Editing a minibinder against SdhE

The target was the FAD assembly factor SdhE from Alphaproteobacteria.

Target sequence: MTDDLEAARKRLSYRAHHRGTKEMDLILGPFADLFLPGYDATKLARFEAVLDQSDADLLSWVTGQSPLGQGADIELLGEVVAFAHKGLAK

Starting binder: PLTLRERTRRAMLRLLRRFRRARARARARGQSPAPIDFRFELRLRVLVRDALHELAELPEEEEGEEDGGEGSARLRAIIRRTYRRMKRRYRRAA

Computed backbone of the complex, before any changes:
Amino acid sequence: MTDDLEAARKRLSYRAHHRGTKEMDLILGPFADLFLPGYDATKLARFEAVLDQSDADLLSWVTGQSPLGQGADIELLGEVVAFAHKGLAK
Amino acid sequence: PLTLRERTRRAMLRLLRRFRRARARARARGQSPAPIDFRFELRLRVLVRDALHELAELPEEEEGEEDGGEGSARLRAIIRRTYRRMKRRYRRAA
């Protein structure tokens, strides 16, 4: 179970770093690097659901073009959006 | 033939011009430019990352053997400075 958890973290980190768009790589890769080590199995499953969203939708939410109310897991999406905005402020 | 530095600068200028026009259109229609501004910044950072990745893959021979490590550091600084200059130009046009 714990070994399966680490395998899941590695798999999801790989997915976060290898998106279909370079824009989302710059957001999701660093997000995964910072937060996935602390995630339990439940949070990893929630993050997987976020990664299953299209890059077009994720970009629309991150840029503020569309409201978050249409995304799966509004809370976790909001954390990704906040991370992206904080990272670009620098 | 264009150098990495020159290709990167030209790509950034094309991006700047495109996003200035998009921003102007949004403002003319009473729309917030914030999503456009955010995407410009993100696209600009992609250009920096791509340029730095390409630089890291160049052989020392192409950079000049006598200036290898220092030349690479100098080019990284130039790319980052160009990025900051483009951000300033975009903000001034706003």
């Amino acid at each position: 179970m714990t070994d399966d958890l680490e395998a899941a973290r590695k798999r999801l980190s790989y997915r976060a770093h290898h998106r279909g768009t370079k824009e989302m790589d710059l957001i999701l890769g660093p997000f995964a690097d910072l937060f996935l080590p602390g995630y339990d199995a439940t949070k990893l499953a929630r993050f997987e659901a976020v990664l299953d969203q299209s890059d077009a939708d994720l970009l629309s939410w991150v840029t503020g073009q569309s409201p978050l109310g249409q995304g799966a897991d509004i809370e976790l999406l909001g954390e990704v959006v906040a991370f992206a905005h904080k990272g670009l402020a620098k | 033939p264009l150098t990495l530095r020159e290709r990167t600068r030209r790509a950034m200028l094309r991006l700047l011009r495109r996003f200035r026009r998009a921003r102007a259109r949004a403002r003319a229609r009473g729309q917030s430019p914030a999503p456009i501004d955010f995407r410009f910044e993100l696209r600009l950072r992609v250009l920096v990352r791509d340029a730095l990745h390409e630089l890291a893959e160049l052989p020392e021979e192409e950079e000049g053997e006598e200036d290898g490590g220092e030349g690479s550091a100098r080019l990284r600084a130039i790319i980052r400075r160009t990025y900051r200059r483009m951000k300033r130009r975009y903000r001034r046009a706003a």

Every structure and binding outcome here was computed, not measured.

Round 1. A34->V/F38->H was examined in the starting design, the first parent. Binder A34 grazed target T63, while F38 lay against target V62, T63, A84, H85 and L88. Predicted binding was diminished. The histidine hydrogen-bonded to the target T63 backbone but gave up V62 and A84, and binder R45 lost target G87 and L88. A polar ring may suit this largely nonpolar patch poorly.

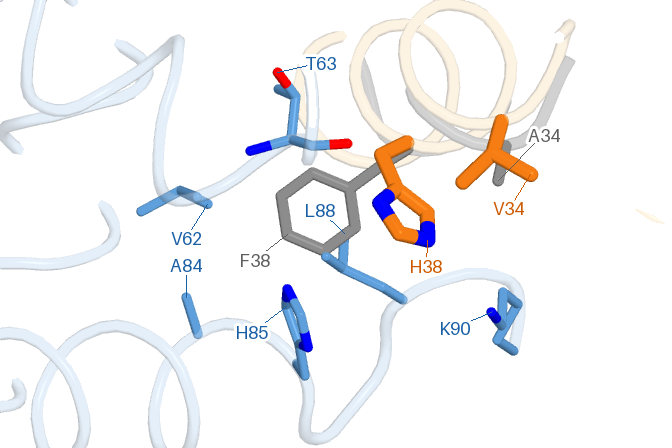
F38->H/A34->V is shown near target V62, T63, H85 and L88, with old side chains gray, new ones orange and target residues blue. Throughout, dashed lines are the polar contacts of just the one model drawn; the text goes by what most predictions agree on, which may be fewer bonds.

Round 2. The A34->P/E63->D variant was built from the same parent, changing the alanine that grazed target T63 and a loop residue with no steady contact. It was predicted to be the weaker binder. Neither new residue held a contact, and binder F38 and E41 left target L88 while binder V48 reached it. Proline may have shifted helix 2, the binder's contact helix.

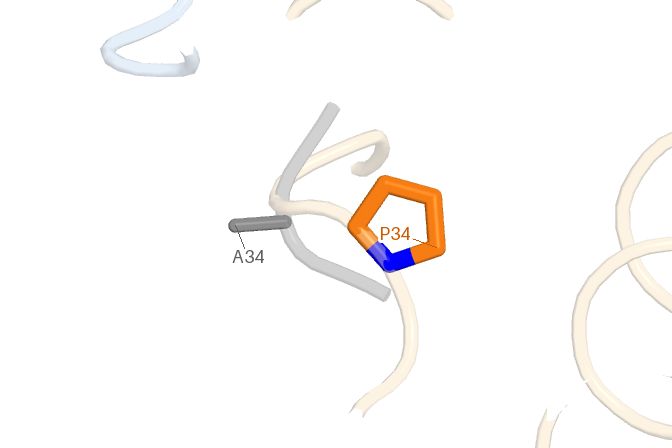
A34->P is shown with the old binder laid onto the new pose and no target residue close enough to draw.

Round 3. R49->P/D50->R replaced an arginine resting on target L26 and an aspartate salt-bridged to target K22. The variant was expected to bind far worse. It could not be placed reliably on the target. Proline within a helix and a positive charge facing lysine were both plausible causes.

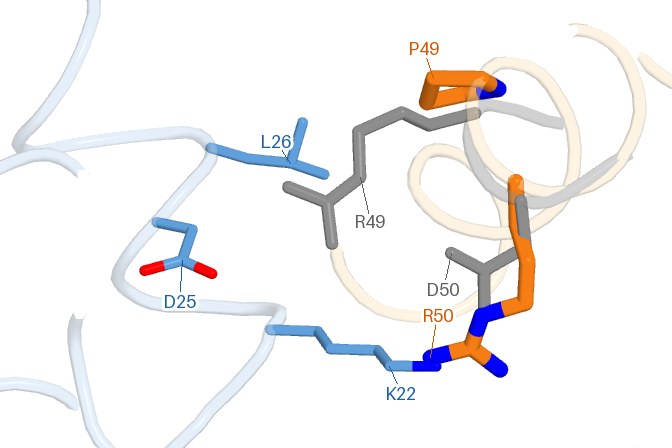
D50->R/R49->P is laid onto the parent's pose beside target K22, D25 and L26.

Round 4. P35->N/R43->N changed a proline lying against target T63 and Q65 and an arginine salt-bridged to target E23. Modelling said the pair greatly weakened the interface. No dependable binding position emerged. Short, neutral asparagine cannot form that salt bridge, though losing the proline's packing may also have mattered.

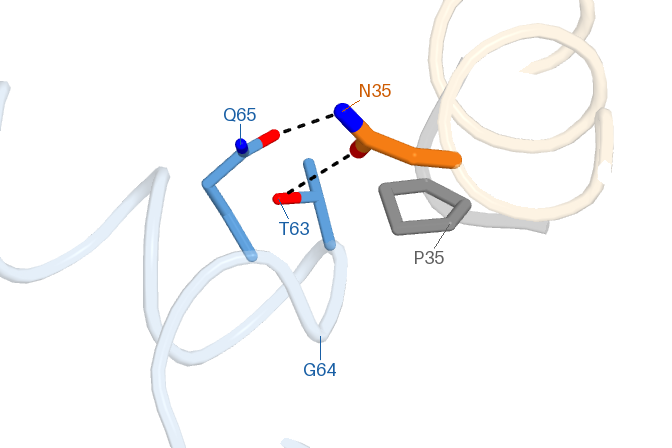
P35->N is shown beside target T63, G64 and Q65.

Round 5. Next came R45->I/K87->N. Binder R45 hydrogen-bonded to the backbone of target G87 and K90 and leaned on L88, while binder K87, in helix 3, brushed target K90. Computed binding was sharply diminished. The isoleucine touched target L26 instead, and the asparagine held no contact. Isoleucine's side chain cannot donate hydrogen bonds, which probably loosened the hold on the target's C-terminal end.

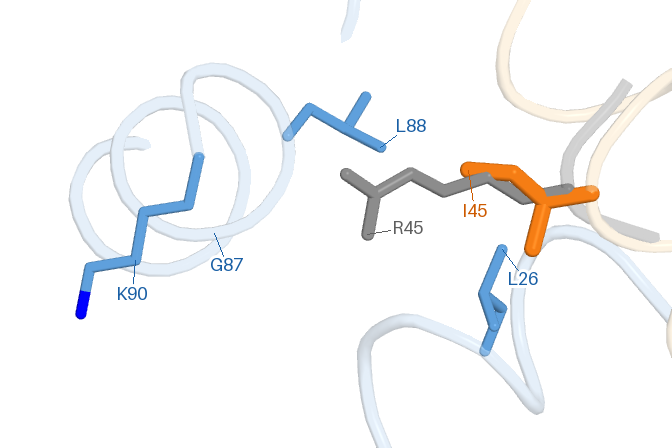
R45->I is shown with target L26, G87, L88 and K90.

Round 6. The R39->Y/R43->Y variant replaced the arginines contacting target L59 and E23, respectively. It was predicted to be much the weaker binder. Its placement was uncertain. As in round 4, losing the charge opposite target E23 was a likely factor, though two bulky rings might also have fitted badly.

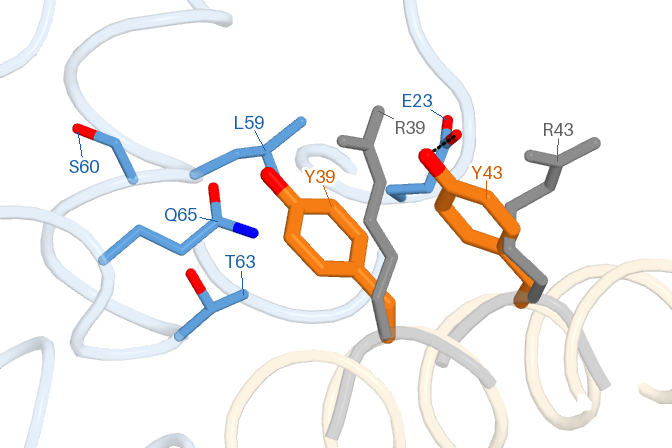
R39->Y/R43->Y is shown near target E23, L59 and T63.

Round 7. R39->L/Y83->R changed the arginine against target L59 and a helix 3 tyrosine with no lasting contact. The variant was expected to bind better and became the parent. The leucine still met target L59, and the new arginine stayed off the interface. Leucine against leucine plausibly made a better hydrophobic match, but neither edit was tested alone.

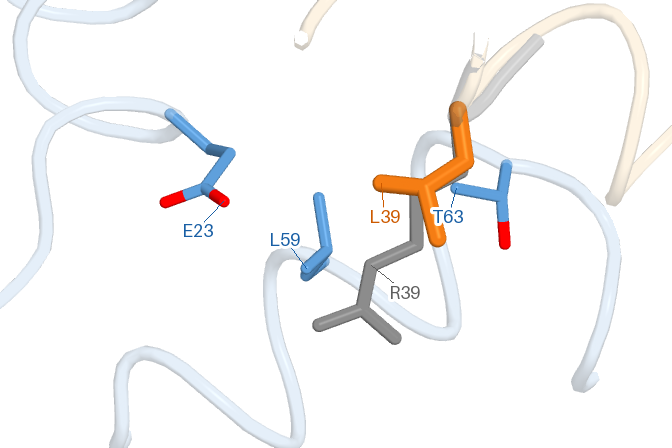
R39->L is shown with target E23, L59 and T63.

Round 8. F38->Y/S72->A added a hydroxyl to the ring nestled among target V62, T63, A84, H85 and L88, and changed a helix 3 serine outside the interface. Modelling said the interface was greatly weakened. No trustworthy arrangement was found. Burying the hydroxyl may have been costly, echoing the polar histidine of round 1.

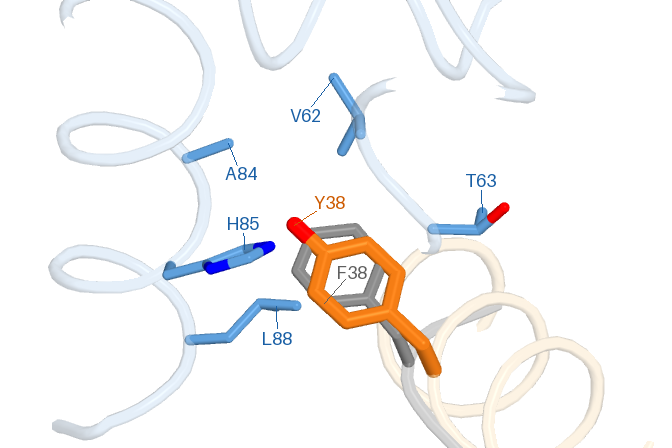
F38->Y is shown among target V62, T63, A84, H85 and L88.

Round 9. Here L42->E/D50->E was examined. The leucine sat against target E23, L26, I27 and L88, and the aspartate paired with target K22. Predicted binding fell steeply. The new contacts could not be read reliably. The second edit preserved charge, so the likelier culprit was the first, which put a carboxylate among hydrophobic residues and beside target E23.

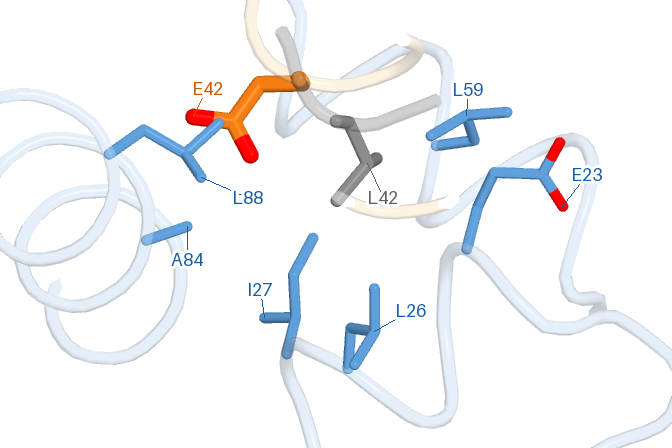
L42->E is laid onto the parent's pose near target E23, L26, I27 and L88.

Round 10. The L42->V/D50->N variant altered the same packed leucine and the same partner of target K22. It was modelled as a far weaker binder. It had no well-defined position on the target. Valine reaches less far than leucine and asparagine lacks aspartate's charge, so either could have been responsible.

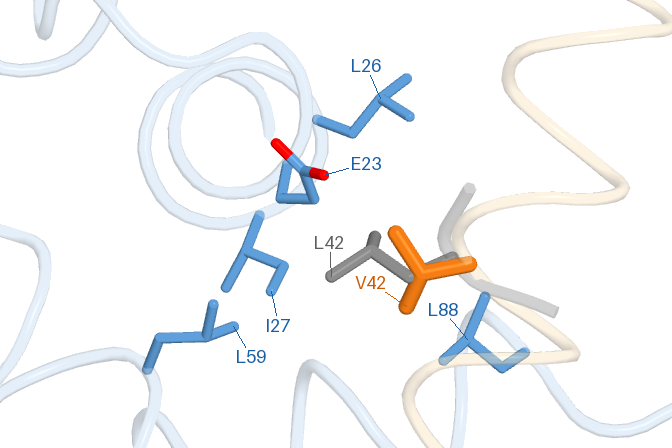
L42->V is shown with target E23, L26, I27 and L88.

Round 11. F38->V/K87->V removed the ring contacting target V62, T63, A84, H85 and L88, and a lysine now hydrogen-bonded to the target L88 backbone. The variant was expected to bind better, and both edits were carried forward. Binder V38 kept target V62, T63 and H85, while binder V87 made no steady contact. Binder L42 lost target E23 and L26, and binder V46 also left L26. A compact nonpolar residue may have fitted more easily, but the contacts did not explain the gain.

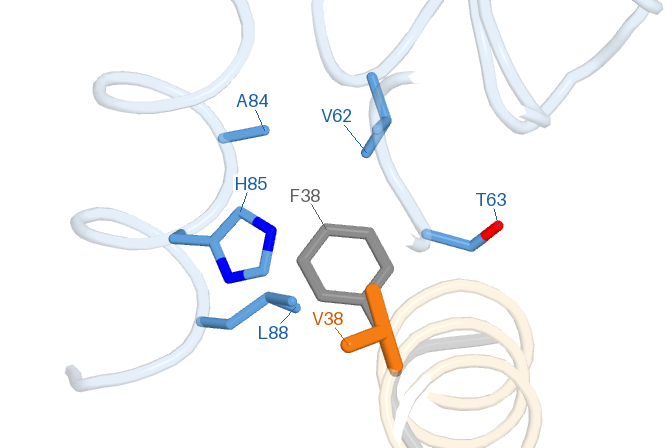
F38->V is shown among target V62, T63, A84, H85 and L88.

Round 12. F19->M/V48->E changed residues in helices 1 and 2, neither in steady contact with the target. Modelling said the pair strengthened the interface, making this variant the parent. The new side chains also stayed clear, but binder L39 gained target T63 and binder V46 regained target L26. The effect was presumably indirect, perhaps through how helix 2 sat.

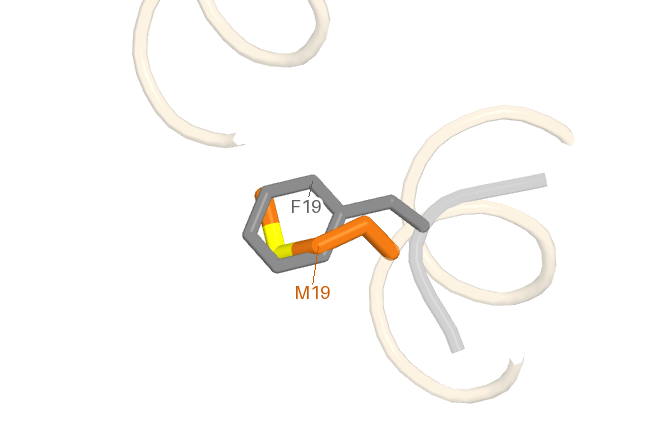
F19->M is shown with no target residue near enough to draw.

Round 13. L42->F/R45->D was examined next. The leucine touched target I27 and L88, and the arginine hydrogen-bonded to the backbone of target G87, L88 and K90. Computed binding was severely diminished. The complex was too uncertain to interpret. Phenylalanine may have crowded the site, and aspartate cannot replace arginine as a donor to backbone carbonyls.

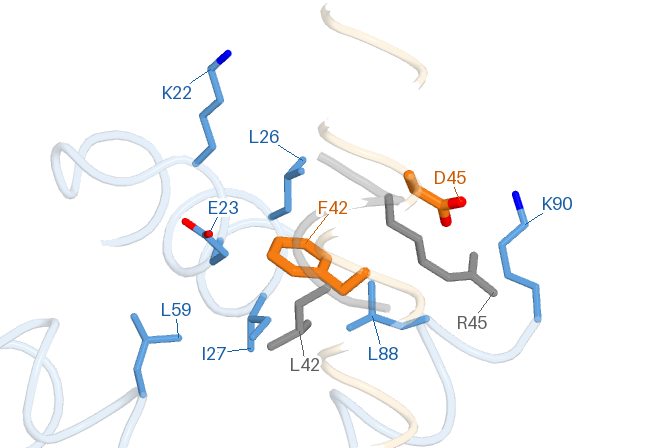
L42->F/R45->D is shown near target L26, I27, L88 and K90.

Round 14. The R45->W/D50->Q variant replaced that same backbone-bonding arginine and the aspartate paired with target K22. It was by far the weaker binder in the prediction. Tryptophan lay against target L26, G87 and L88 without the hydrogen bonds, and glutamine only skimmed target K22. Binder E41 and V46 lost target L88 and L26, respectively. Added bulk apparently could not make up for the lost polar bonds.

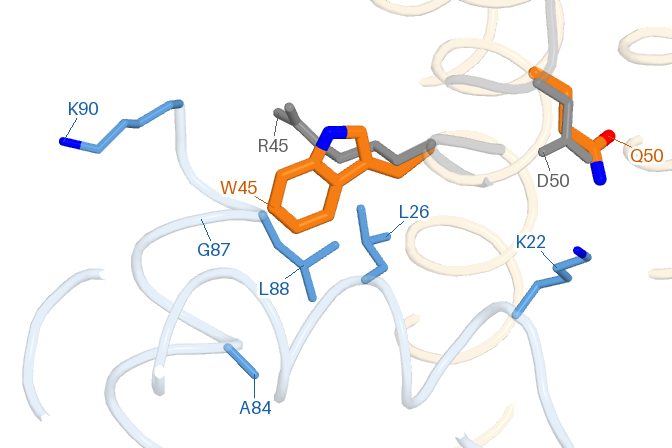
R45->W/D50->Q is shown with target K22, L26, G87, L88 and K90.

Round 15. R43->F/R49->Q removed the arginines that bridged to target E23 and rested on target L26. The variant was expected to bind much worse. No convincing placement resulted. The missing salt bridge was again a likely cause, though never isolated.

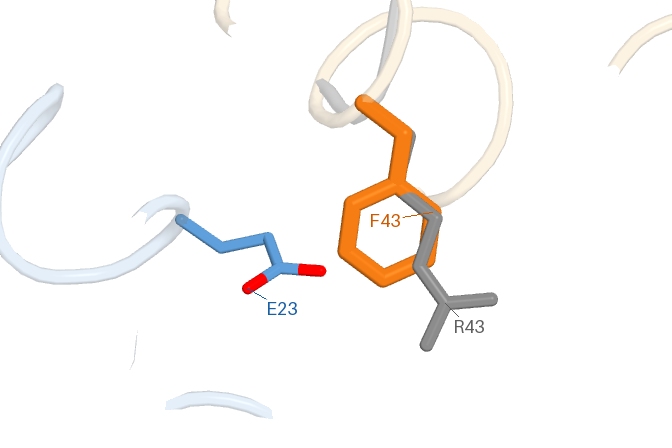
R43->F is laid onto the parent's pose beside target E23.

Round 16. V38->A/L58->R trimmed the valine touching target T63 and H85 and changed a loop leucine outside the interface. Modelling said the pair weakened the interface, so the parent stayed. Alanine kept only target T63, and binder E41 lost target L88, although binder L42 regained target E23. Alanine was probably too small for the patch.

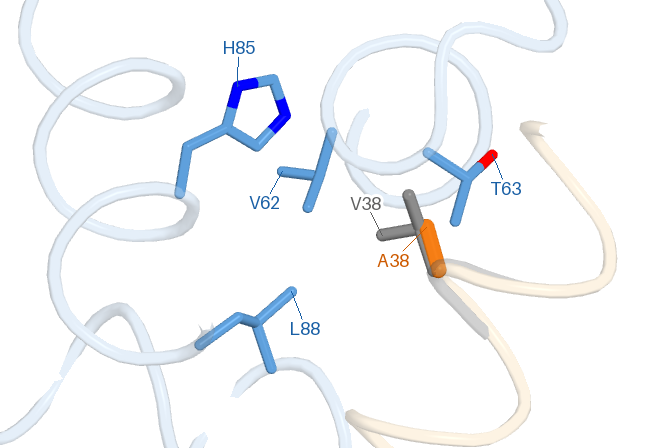
V38->A is shown near target V62, T63, H85 and L88.

The best design was the round 12 variant, which carried F19->M/F38->V/R39->L/V48->E/Y83->R/K87->V. It had a confidently modelled interface and was predicted to bind far better than the start.

Final binder: PLTLRERTRRAMLRLLRRMRRARARARARGQSPAPIDVLFELRLRVLERDALHELAELPEEEEGEEDGGEGSARLRAIIRRTRRRMVRRYRRAA

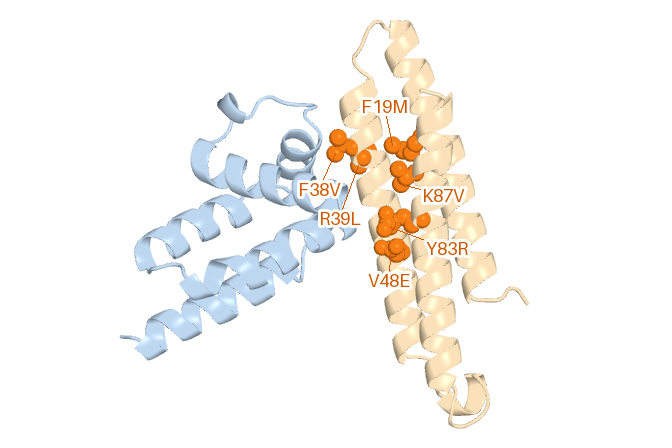
The final complex is shown with the target pale blue, the binder pale orange and side chains that differ from the start as orange spheres.

Against SdhE, the predictions favored a helix 2 face that combined aliphatic packing with charged anchors. The preferred packing residues were valine at binder position 38, against target T63 and H85; leucine at 39, against target L59 and T63; and leucine at 42, against target I27 and L88. The anchors were binder R43 opposite target E23, binder D50 opposite target K22, and binder R45 bonding to the target's C-terminal backbone. Binder P35, E41, V46 and R49 completed the face.

Because edits came in pairs, each preference remained an inference. The predictions disfavored replacing any anchor, putting a polar ring or alanine at 38, making 42 charged, smaller or bulkier, and adding prolines to helix 2.